The binder covers a mostly helical surface on a virion structural protein from an unclassified Caudoviricetes virus, along with the loop at that chain's C-terminal end. The binder is an antibody Fv, made of a VH and a VL domain.

Target sequence: MAITIPYTRLASFKNLDKNLRWGQAFHSHMELHKITNPEDKEWCDKLWNADDRTAADLLASVVDYNN

Starting binder: VH: EVQLVESGGVLVKPGGSLKLSCAASGFAFSNWIMSWVRQTPEKRLEWVATITNSGSSTYYTDDVKGRFTVSRDNARNNLFLQMSHLRSEDTGIYYCSRPAVFPRAGFWGRGTTLTVSS VL: DIQMTQSPTSLSVSVGETVTITCRISENIGKHLAWYQQKEGKSPQLLVYAADNLEDGVPSRFSGSGSGTQYSLKINSLQSEDFGNYYCQHEGYDSWTFGGGTKVEIK

A model of the two together, with the target as the first chain:
């Protein structure tokens, strides 16, 4: 998996769209729809479909705490 | 609900060895980096070690390099700290920690107390 | 090596006062800074992460600010349950550093 999310981008993001789950809002914010690699796209699709608990677990696997 | 339960802290003589354990539940443990942090009797907080989610990389504060080894068992949701050549300055409360990843809060266990004394 | 200097070391204050705690760091840490509260006999509890994000459930009288090499925690109108120890922390895979702590006690 090549996806890496900088901690500061994750920590500073706020979901202001009440029509979206947190994972959907973050997916849109990071423009993850542009990822076409099959393995990475699968992860992005999981984030889109996730509730908040699952979204945090998915993001934990790809967060870069040094950035 | 997230739970982190540390165990194994006891009184040990200087030069001794001890393995601490942390049992994790309520989250996808294998997805998260995990850390050990200790609190000295003077109430200072000191980072001890960090291990990546897969266990592929480990990091240590200088004071413990060569003496402590952090490890994890992702199948059983356990984090470990193997300690050797213990010194009196290793005395403290050892906490298992899961760092924050929004929207989930960071989490610390209740700690386990290690005393290194003659 | 990242060095963190937390000030003041202690405060003696009354309920209702406003408190500011400062953390200075030896290099720019890109807002990878958290604030923790520890009450007697308890483990540390996260208050603020990424410099200025309030943890869920933390009262709005707490706020974090700062960037680069200097960060602050502010407690507006301090309450009796706010007495205890406060710590700043830098987070990274290979170096996590804590400030020396600030004891906030009743005057």
């Amino acid at each position: 998996m090549a996806i890496t999310i900088p901690y500061t981008r994750l920590a500073s993001f706020k979901n202001l769209d009440k029509n979206l789950r947190w994972g959907q809002a973050f997916h849109s914010h990071m423009e993850l729809h542009k990822i076409t690699n099959p393995e990475d796209k699968e992860w992005c699709d999981k984030l889109w479909n996730a509730d908040d608990r699952t979204a945090a677990d998915l993001l934990a696997s790809v967060v870069d705490y040094n950035n | 609900e997230v739970q982190l339960v540390e165990s194994g802290g006891v009184l040990v003589k200087p030069g001794g060895s001890l393995k601490l354990s942390c049992a994790a539940s309520g989250f996808a443990f294998s997805n998260w980096i995990m850390s050990w942090v200790r609190q000295t009797p003077e109430k200072r907080l000191e980072w001890v070690a960090t291990i990546t989610n897969s266990g592929s990389s480990t990091y240590y504060t200088d004071d413990v390099k060569g003496r402590f080894t952090v490890s994890r068992d992702n199948a059983r949701n356990n984090l470990f700290l193997q300690m050797s050549h213990l010194r009196s300055e290793d005395t403290g409360i050892y906490y298992c920690s899961r760092p924050a990843v929004f929207p989930r809060a960071g989490f610390w266990g209740r700690g386990t107390t290690l005393t290194v004394s003659s | 090596d990242i060095q963190m200097t937390q000030s003041p070391t202690s405060l003696s204050v009354s309920v209702g006062e406003t408190v500011t705690i400062t953390c200075r760091i030896s290099e720019n840490i890109g807002k990878h800074l958290a604030w923790y509260q520890q009450k007697e006999g308890k483990s540390p509890q996260l208050l603020v992460y990424a410099a200025d994000n309030l943890e869920d459930g933390v009262p709005s009288r707490f706020s974090g600010s700062g960037s680069g090499t200097q960060y602050s925690l502010k407690i507006n109108s301090l309450q009796s349950e706010d007495f205890g120890n406060y710590y700043c922390q830098h987070e990274g895979y290979d170096s996590w550093t804590f400030g020396g702590g600030t004891k906030v006690e009743i005057k």

Every structure here is a computer model, and every binding outcome is a prediction drawn from such models, not a measurement. Binder residues carry the label VH or VL and are numbered sequentially along each chain; unlabelled residues belong to the target. Each variant is made from the parent, the best design so far.

Q: VH Val101 lightly touches Leu10, Ala56, Leu59, Ala60, Val63 and Tyr65, and VL Glu91 grazes Tyr7 and Tyr65. Where does a variant with VH Val101 to Ser and VL Glu91 to Tyr land relative to the parent?

A: Below it in the prediction, so the parent stays. The variant has no reliable modelled pose. A small polar serine may suit this hydrophobic patch poorly, but either change could be responsible.

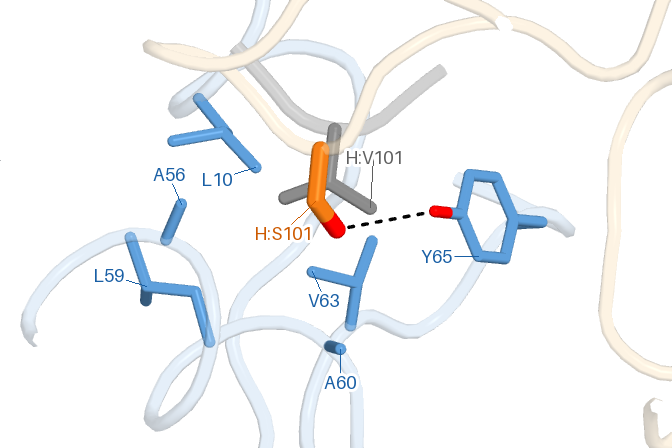
VH Val101 to Ser among Leu10, Ala56, Leu59, Ala60, Val63 and Tyr65, with the old side chain gray, the new one orange and target residues blue. In every panel, a dashed line is a polar contact in that particular model; some don't hold up in repeat predictions, and the text doesn't count them.

Q: VH Trp32 rests on Ala56 and Ala60 and hydrogen-bonds to Asp57, while VH Asn53 just reaches Ser61. After VH Trp32 to Tyr and VH Asn53 to Leu, does the binder bind more or less avidly?

A: Less avidly, the prediction suggests, and neither change is kept. The new contacts are uncertain, though a smaller ring might cover the two alanines less fully.

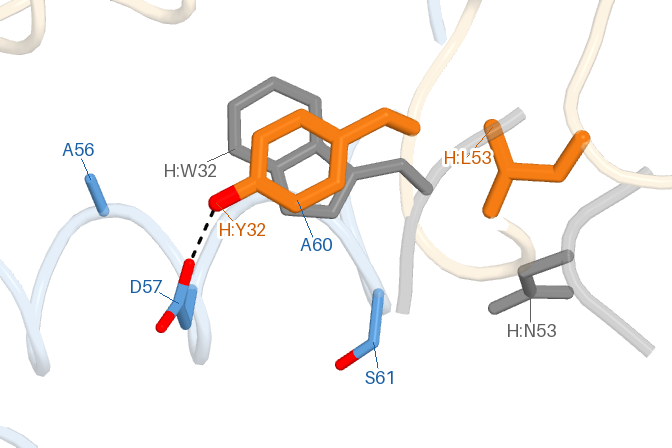
VH Trp32 to Tyr and VH Asn53 to Leu, with Ala56, Asp57, Ala60 and Ser61.

Q: VH Asn31 hydrogen-bonds with the backbones of Asp57 and Ser61. VH Arg104 lies against Ala56 and the like-charged Arg53. Would changing both VH Asn31 and VH Arg104 to Glu make the variant bind less well than the parent?

A: Yes, it is predicted to bind far less well, and is dropped. No trustworthy pose emerges. Glutamate might complement Arg53, but Asp52 and Asp57 are nearby and could repel the added negative charges.

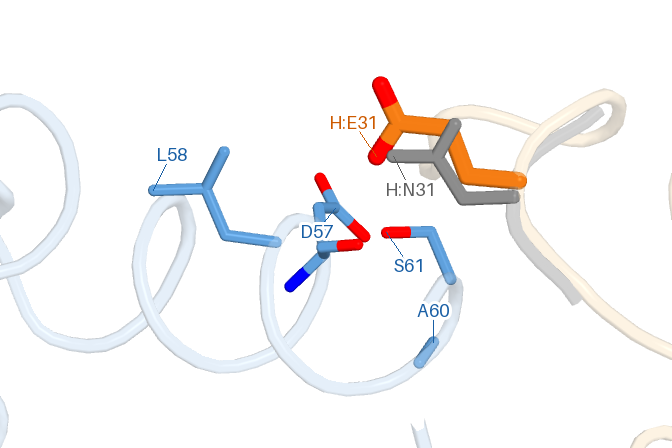
VH Asn31 to Glu, with the variant laid onto the parent's pose beside Asp57, Leu58, Ala60 and Ser61.

Q: VH Ile33 leans on Tyr65. Does the VH Ile33 to Glu variant hold on to the target more tightly?

A: Seemingly not; its predicted grip loosens, and the isoleucine stays. The model cannot place this variant confidently, but a charged carboxylate is probably a poor substitute for a hydrocarbon against the tyrosine ring.

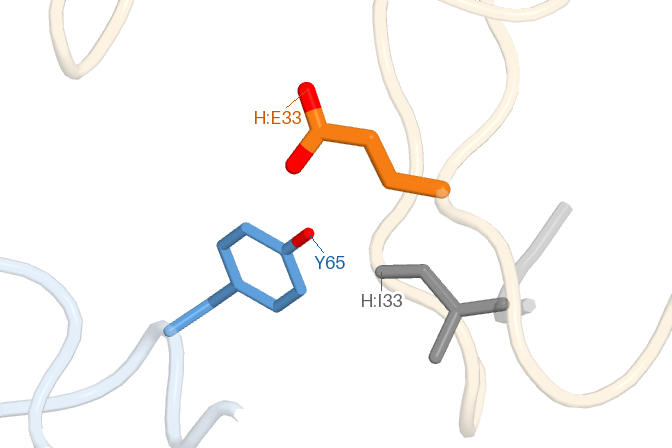
VH Ile33 to Glu beside Tyr65.

Q: VH Gly106 has no steady target contact. VL His32 touches Tyr7, Thr8 and Asn67 and hydrogen-bonds to the Tyr65 backbone. Where do VH Gly106 to Pro and VL His32 to Ser put the variant relative to the parent?

A: Above it, as computed, so it becomes the parent. The serine only brushes Tyr7 and Thr8, and the proline makes no steady contact, yet VH Val101 now presses on Ala56 and VH Phe102 on Ala11. A stiffer CDR-H3 or a less bulky CDR-L1 might let the binder settle differently.

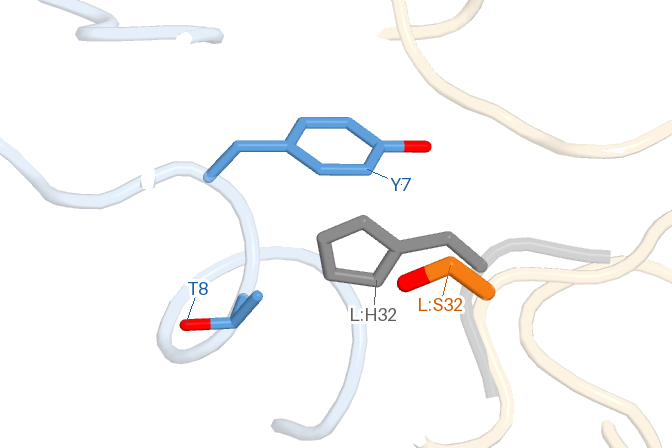
VL His32 to Ser near Tyr7 and Thr8, with the old binder laid onto the new pose.

Q: VH Pro103 nestles against Trp22, Asp52 and Ala56. VL Tyr93 contacts Tyr65 and Asn66, hydrogen-bonding to the latter. After VH Pro103 to Tyr and VL Tyr93 to Gln, is binding more or less avid?

A: Far less avid, by prediction, and the parent stands. With no dependable pose, one can only suspect that tyrosine is too large for the proline's place; the VL change may also contribute.

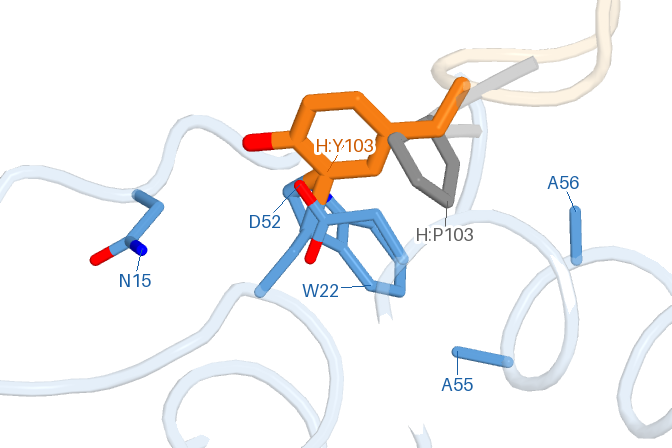
VH Pro103 to Tyr among Asn15, Trp22, Asp52, Ala55 and Ala56.

Q: Now VH Pro103, with those same three contacts, changes to Met alone. Would this variant bind less well than the parent?

A: Yes, far less well in the prediction, so proline stays. The pose is again unresolved, but the loss belongs to this one position. A long, flexible methionine probably reproduces neither proline's compact shape nor its restraint on the backbone.

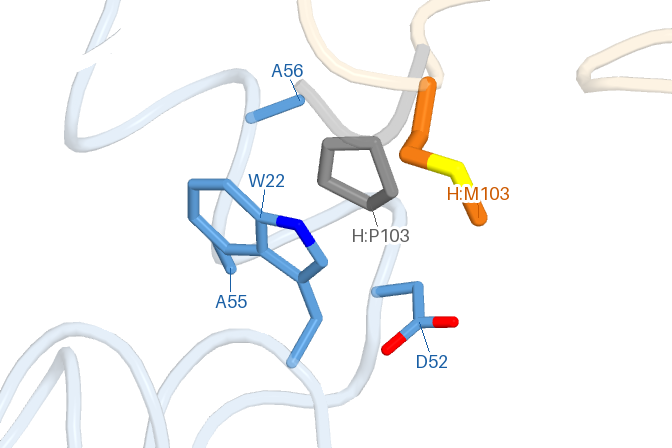
VH Pro103 to Met among Trp22, Asp52, Ala55 and Ala56.

Q: VH Phe102 lies against Leu10, Ala11 and Trp22. Does the VH Phe102 to Pro variant hold on more tightly?

A: Seemingly yes, by a large predicted margin, and it becomes the parent. Proline still meets Leu10 and Trp22 but gives up Ala11, and VL Tyr93 loses its hydrogen bond to Asn66. The contacts do not explain the gain. Perhaps consecutive prolines hold CDR-H3 in its bound shape, lowering the cost of ordering the loop.

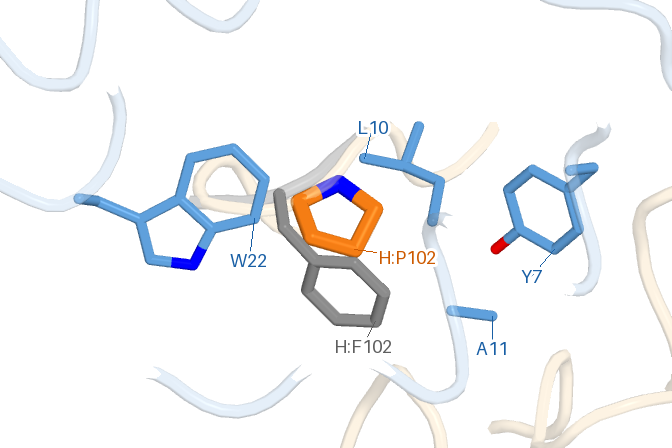
VH Phe102 to Pro with Tyr7, Leu10, Ala11 and Trp22.

Q: VH Ile33 still rests on Tyr65. Where does the VH Ile33 to Gly variant land relative to the parent?

A: Far below it in predicted binding, and it is discarded. Glycine makes no steady contact, and the backbone hydrogen bond from VH Ala28 to Asp57 disappears too. Together with the glutamate result, this suggests that Tyr65 needs a hydrophobic partner here.

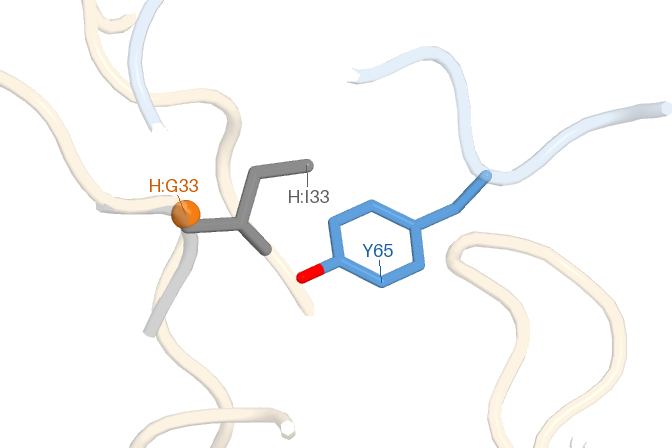
VH Ile33 to Gly beside Tyr65.

Q: VL Lys31 has no lasting contact with the target. After VL Lys31 to Arg, does the binder bind more or less avidly?

A: Apparently neither; predicted binding is about the same, and lysine stays. Arginine skims Tyr7, Ala11 and Ser12, while VL Asn53 gains a hydrogen bond to Lys14. The charge is conserved, and these added contacts seem to count for little.

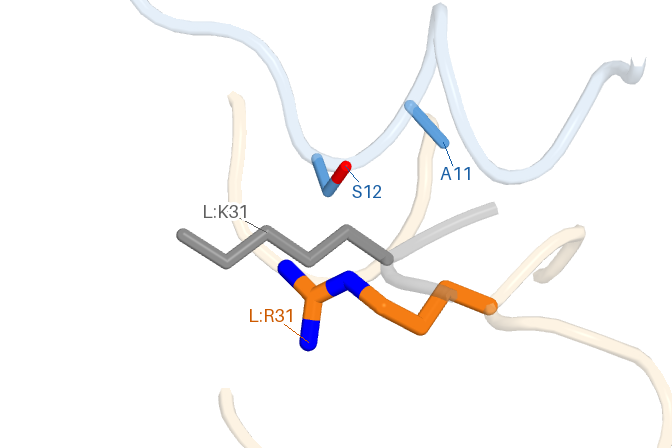
VL Lys31 to Arg near Ala11 and Ser12.

Q: VH Pro103 sits against Trp22, Asp52 and Ala56, and VL Ser32 against Tyr7. Would a variant with VH Pro103 to Val and VL Ser32 to Val bind less well than the parent?

A: Yes, less well as modelled, so neither change survives. VH Val103 keeps the same partners, and VL Val32 shifts to Thr8. VH Arg104 gains contact with Asp52, but VH Val101 loses its packing against Ala60 and Val63. Valine may fill proline's space without shaping the loop as it does, although the two changes cannot be separated.

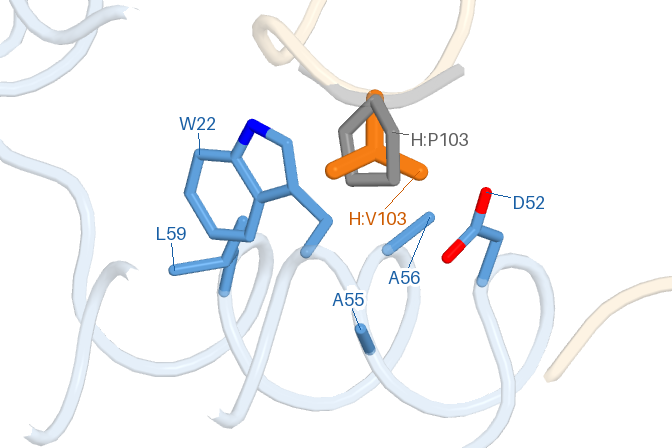
VH Pro103 to Val among Trp22, Asp52, Ala55, Ala56 and Leu59.

Q: VH Ala28 touches Asp57 and gives it a backbone hydrogen bond, while VH Pro102 meets Leu10 and Trp22. With VH Ala28 to His and VH Pro102 to Tyr, does the variant hold on more tightly?

A: Seemingly not; its computed grip loosens greatly, and the parent remains. Histidine touches Asp57 without the hydrogen bond, tyrosine lies on Tyr7 and Ala11, and VH Val101 picks up Leu10. The result fits the earlier preference for proline over an aromatic ring at VH position 102, though the lost bond may matter too.

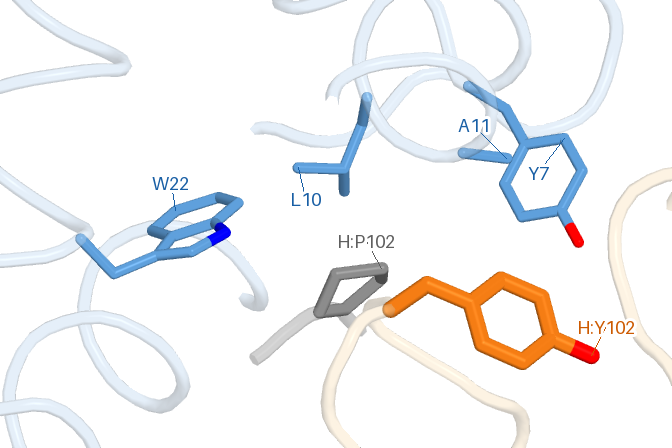
VH Pro102 to Tyr with Tyr7, Leu10, Ala11 and Trp22.

Q: The parent has that same bond from VH Ala28 to Asp57, and VL Ser32 against Tyr7. Where does a variant with VH Ala28 to Pro and VL Ser32 to Gln land?

A: Below the parent, the prediction says, so it is set aside. Proline still touches Asp57 but has no backbone NH to donate, and glutamine only grazes Thr8 and Tyr65. Either the missing bond or the lost Tyr7 contact could account for the decline.

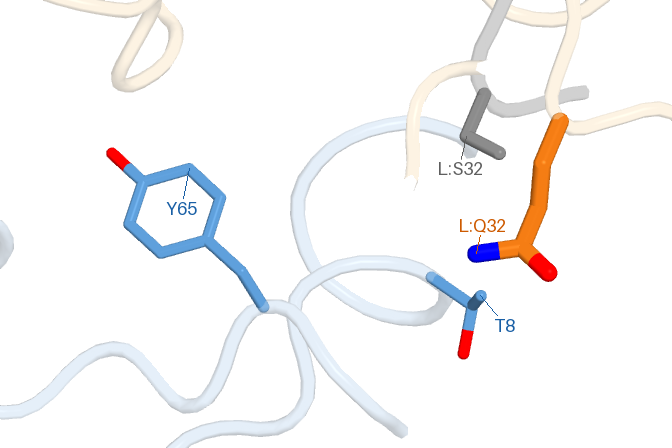
VL Ser32 to Gln near Thr8 and Tyr65, with the old binder laid onto the new pose.

Q: VL Ile29 makes no steady target contact, and VL Glu91 just brushes Tyr7. After VL Ile29 to Ser and VL Glu91 to Tyr, is binding more or less avid?

A: Less avid, the model suggests, and the parent is retained. The new tyrosine lies against Tyr7, and the VH Ala100 backbone switches its hydrogen bond from Tyr65 to Tyr7. These contacts offer no clear explanation. Both variants with VL Tyr91 fare worse, but neither tests it alone.

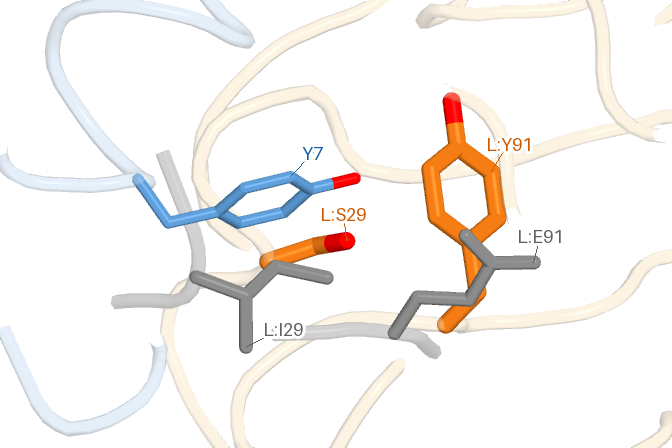
VL Glu91 to Tyr and VL Ile29 to Ser, with Tyr7.

Q: VL Ser32 rests on Tyr7, and VL Tyr93 now only skims Tyr65 and Asn66. Would a variant with VL Ser32 to Asn and VL Tyr93 to Gly bind less well than the parent?

A: No, it is expected to bind better, and it becomes the parent. Asparagine keeps the Tyr7 contact and hydrogen-bonds to the Tyr65 backbone, while the glycine backbone bonds to Asn66. VH Ala100 loses its bond to Tyr65. Removing a bulky ring and adding a short amide may together improve the fit to the target's tail.

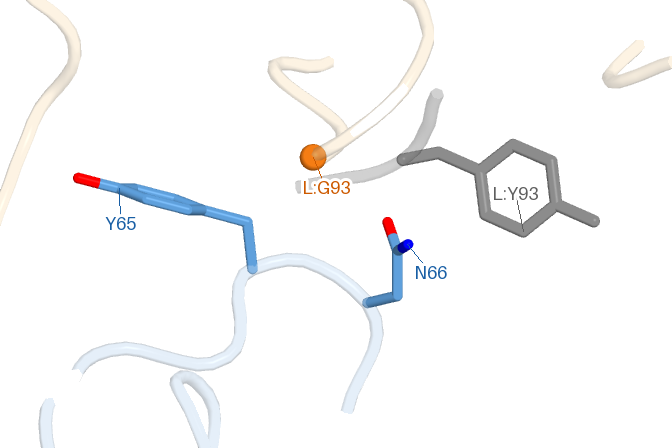
VL Tyr93 to Gly near Tyr65 and Asn66, with the old binder laid onto the new pose.

Q: VL Gly30 lightly touches Tyr7, Thr8 and Ala11, and VL Asp52 forms a salt bridge with Lys14. With VL Gly30 to Ser and VL Asp52 to Tyr, does the variant hold on more tightly?

A: Seemingly yes, according to the prediction, and both changes are kept. Serine touches Asn67 and hydrogen-bonds to its backbone, while tyrosine lies on Ser12. VH Ala100 gains a backbone bond to Tyr7 and VH Pro103 regains Asp52 and Ala56, though VH Val101 loses Val63. Together the gains probably outweigh the salt bridge.

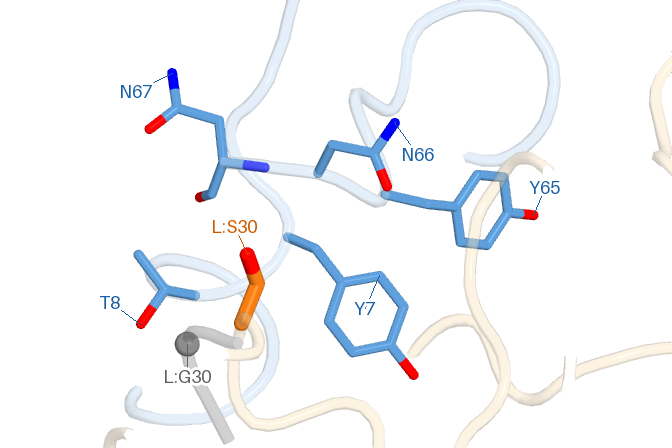
VL Gly30 to Ser with Tyr7, Thr8, Tyr65, Asn66 and Asn67.

Q: VH Trp32 covers Ala56, Asp57 and Ala60 and hydrogen-bonds to Asp57, while VH Asn53 grazes Ala60 and Ser61. Where does a variant with VH Trp32 to Tyr and VH Asn53 to Gln land relative to the parent?

A: Below it, as predicted, so the parent stays. Tyrosine keeps the Asp57 bond but leaves Ala56, and glutamine bonds to the Ala60 backbone. VH Pro102 gains Ala11 and VH Ala100 trades Tyr7 for Tyr65, but VH Ala28 loses its Asp57 bond and VH Val101 its Tyr65 contact. Tryptophan's broader ring probably fits this helix better, though its replacement is never tested alone.

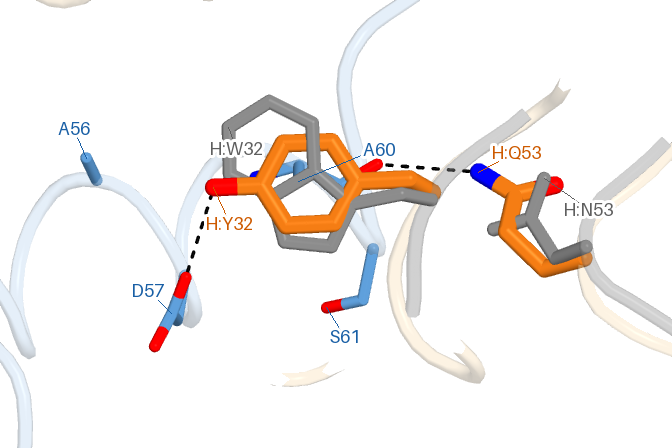
VH Trp32 to Tyr and VH Asn53 to Gln, with Ala56, Asp57, Ala60 and Ser61.

The best design carries VH Pro102 and Pro106 with VL Ser30, Asn32, Tyr52 and Gly93, and is predicted to bind far better than the start, with a confidently modelled interface.

Final binder: VH: EVQLVESGGVLVKPGGSLKLSCAASGFAFSNWIMSWVRQTPEKRLEWVATITNSGSSTYYTDDVKGRFTVSRDNARNNLFLQMSHLRSEDTGIYYCSRPAVPPRAPFWGRGTTLTVSS VL: DIQMTQSPTSLSVSVGETVTITCRISENISKNLAWYQQKEGKSPQLLVYAAYNLEDGVPSRFSGSGSGTQYSLKINSLQSEDFGNYYCQHEGGDSWTFGGGTKVEIK

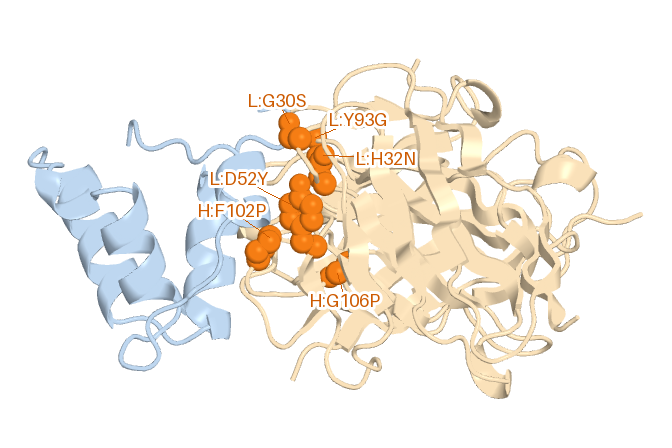
The final complex, with the target pale blue, the binder pale orange and side chains that differ from the start as orange spheres.

Against this target, the predictions favor a compact, hydrophobic and probably rigid CDR-H3: VH Val101 against Leu59, Ala60 and Tyr65, VH Pro102 against Tyr7 and Leu10, and VH Pro103 against Trp22, Asp52 and Ala56. Those two prolines and the hydrophobic VH Ile33 on Tyr65 have the clearest support, because single changes test them. Asp57 is held by hydrogen bonds from the VH Ala28 backbone, VH Asn31 and the large aromatic VH Trp32.

On the evidence of paired changes, the predictions also favor small hydrogen-bonding residues, VL Ser30, Asn32 and Gly93, along the target's tail from Tyr65 to Asn67, with VL Tyr52 on Ser12. They argue against replacing VH Pro103, putting an aromatic ring at VH position 102, or making VH position 33 acidic or bare. Less certainly, they disfavor shrinking VH Trp32, losing the VH Ala28 backbone bond, or adding negative charge near the target's Asp52 and Asp57.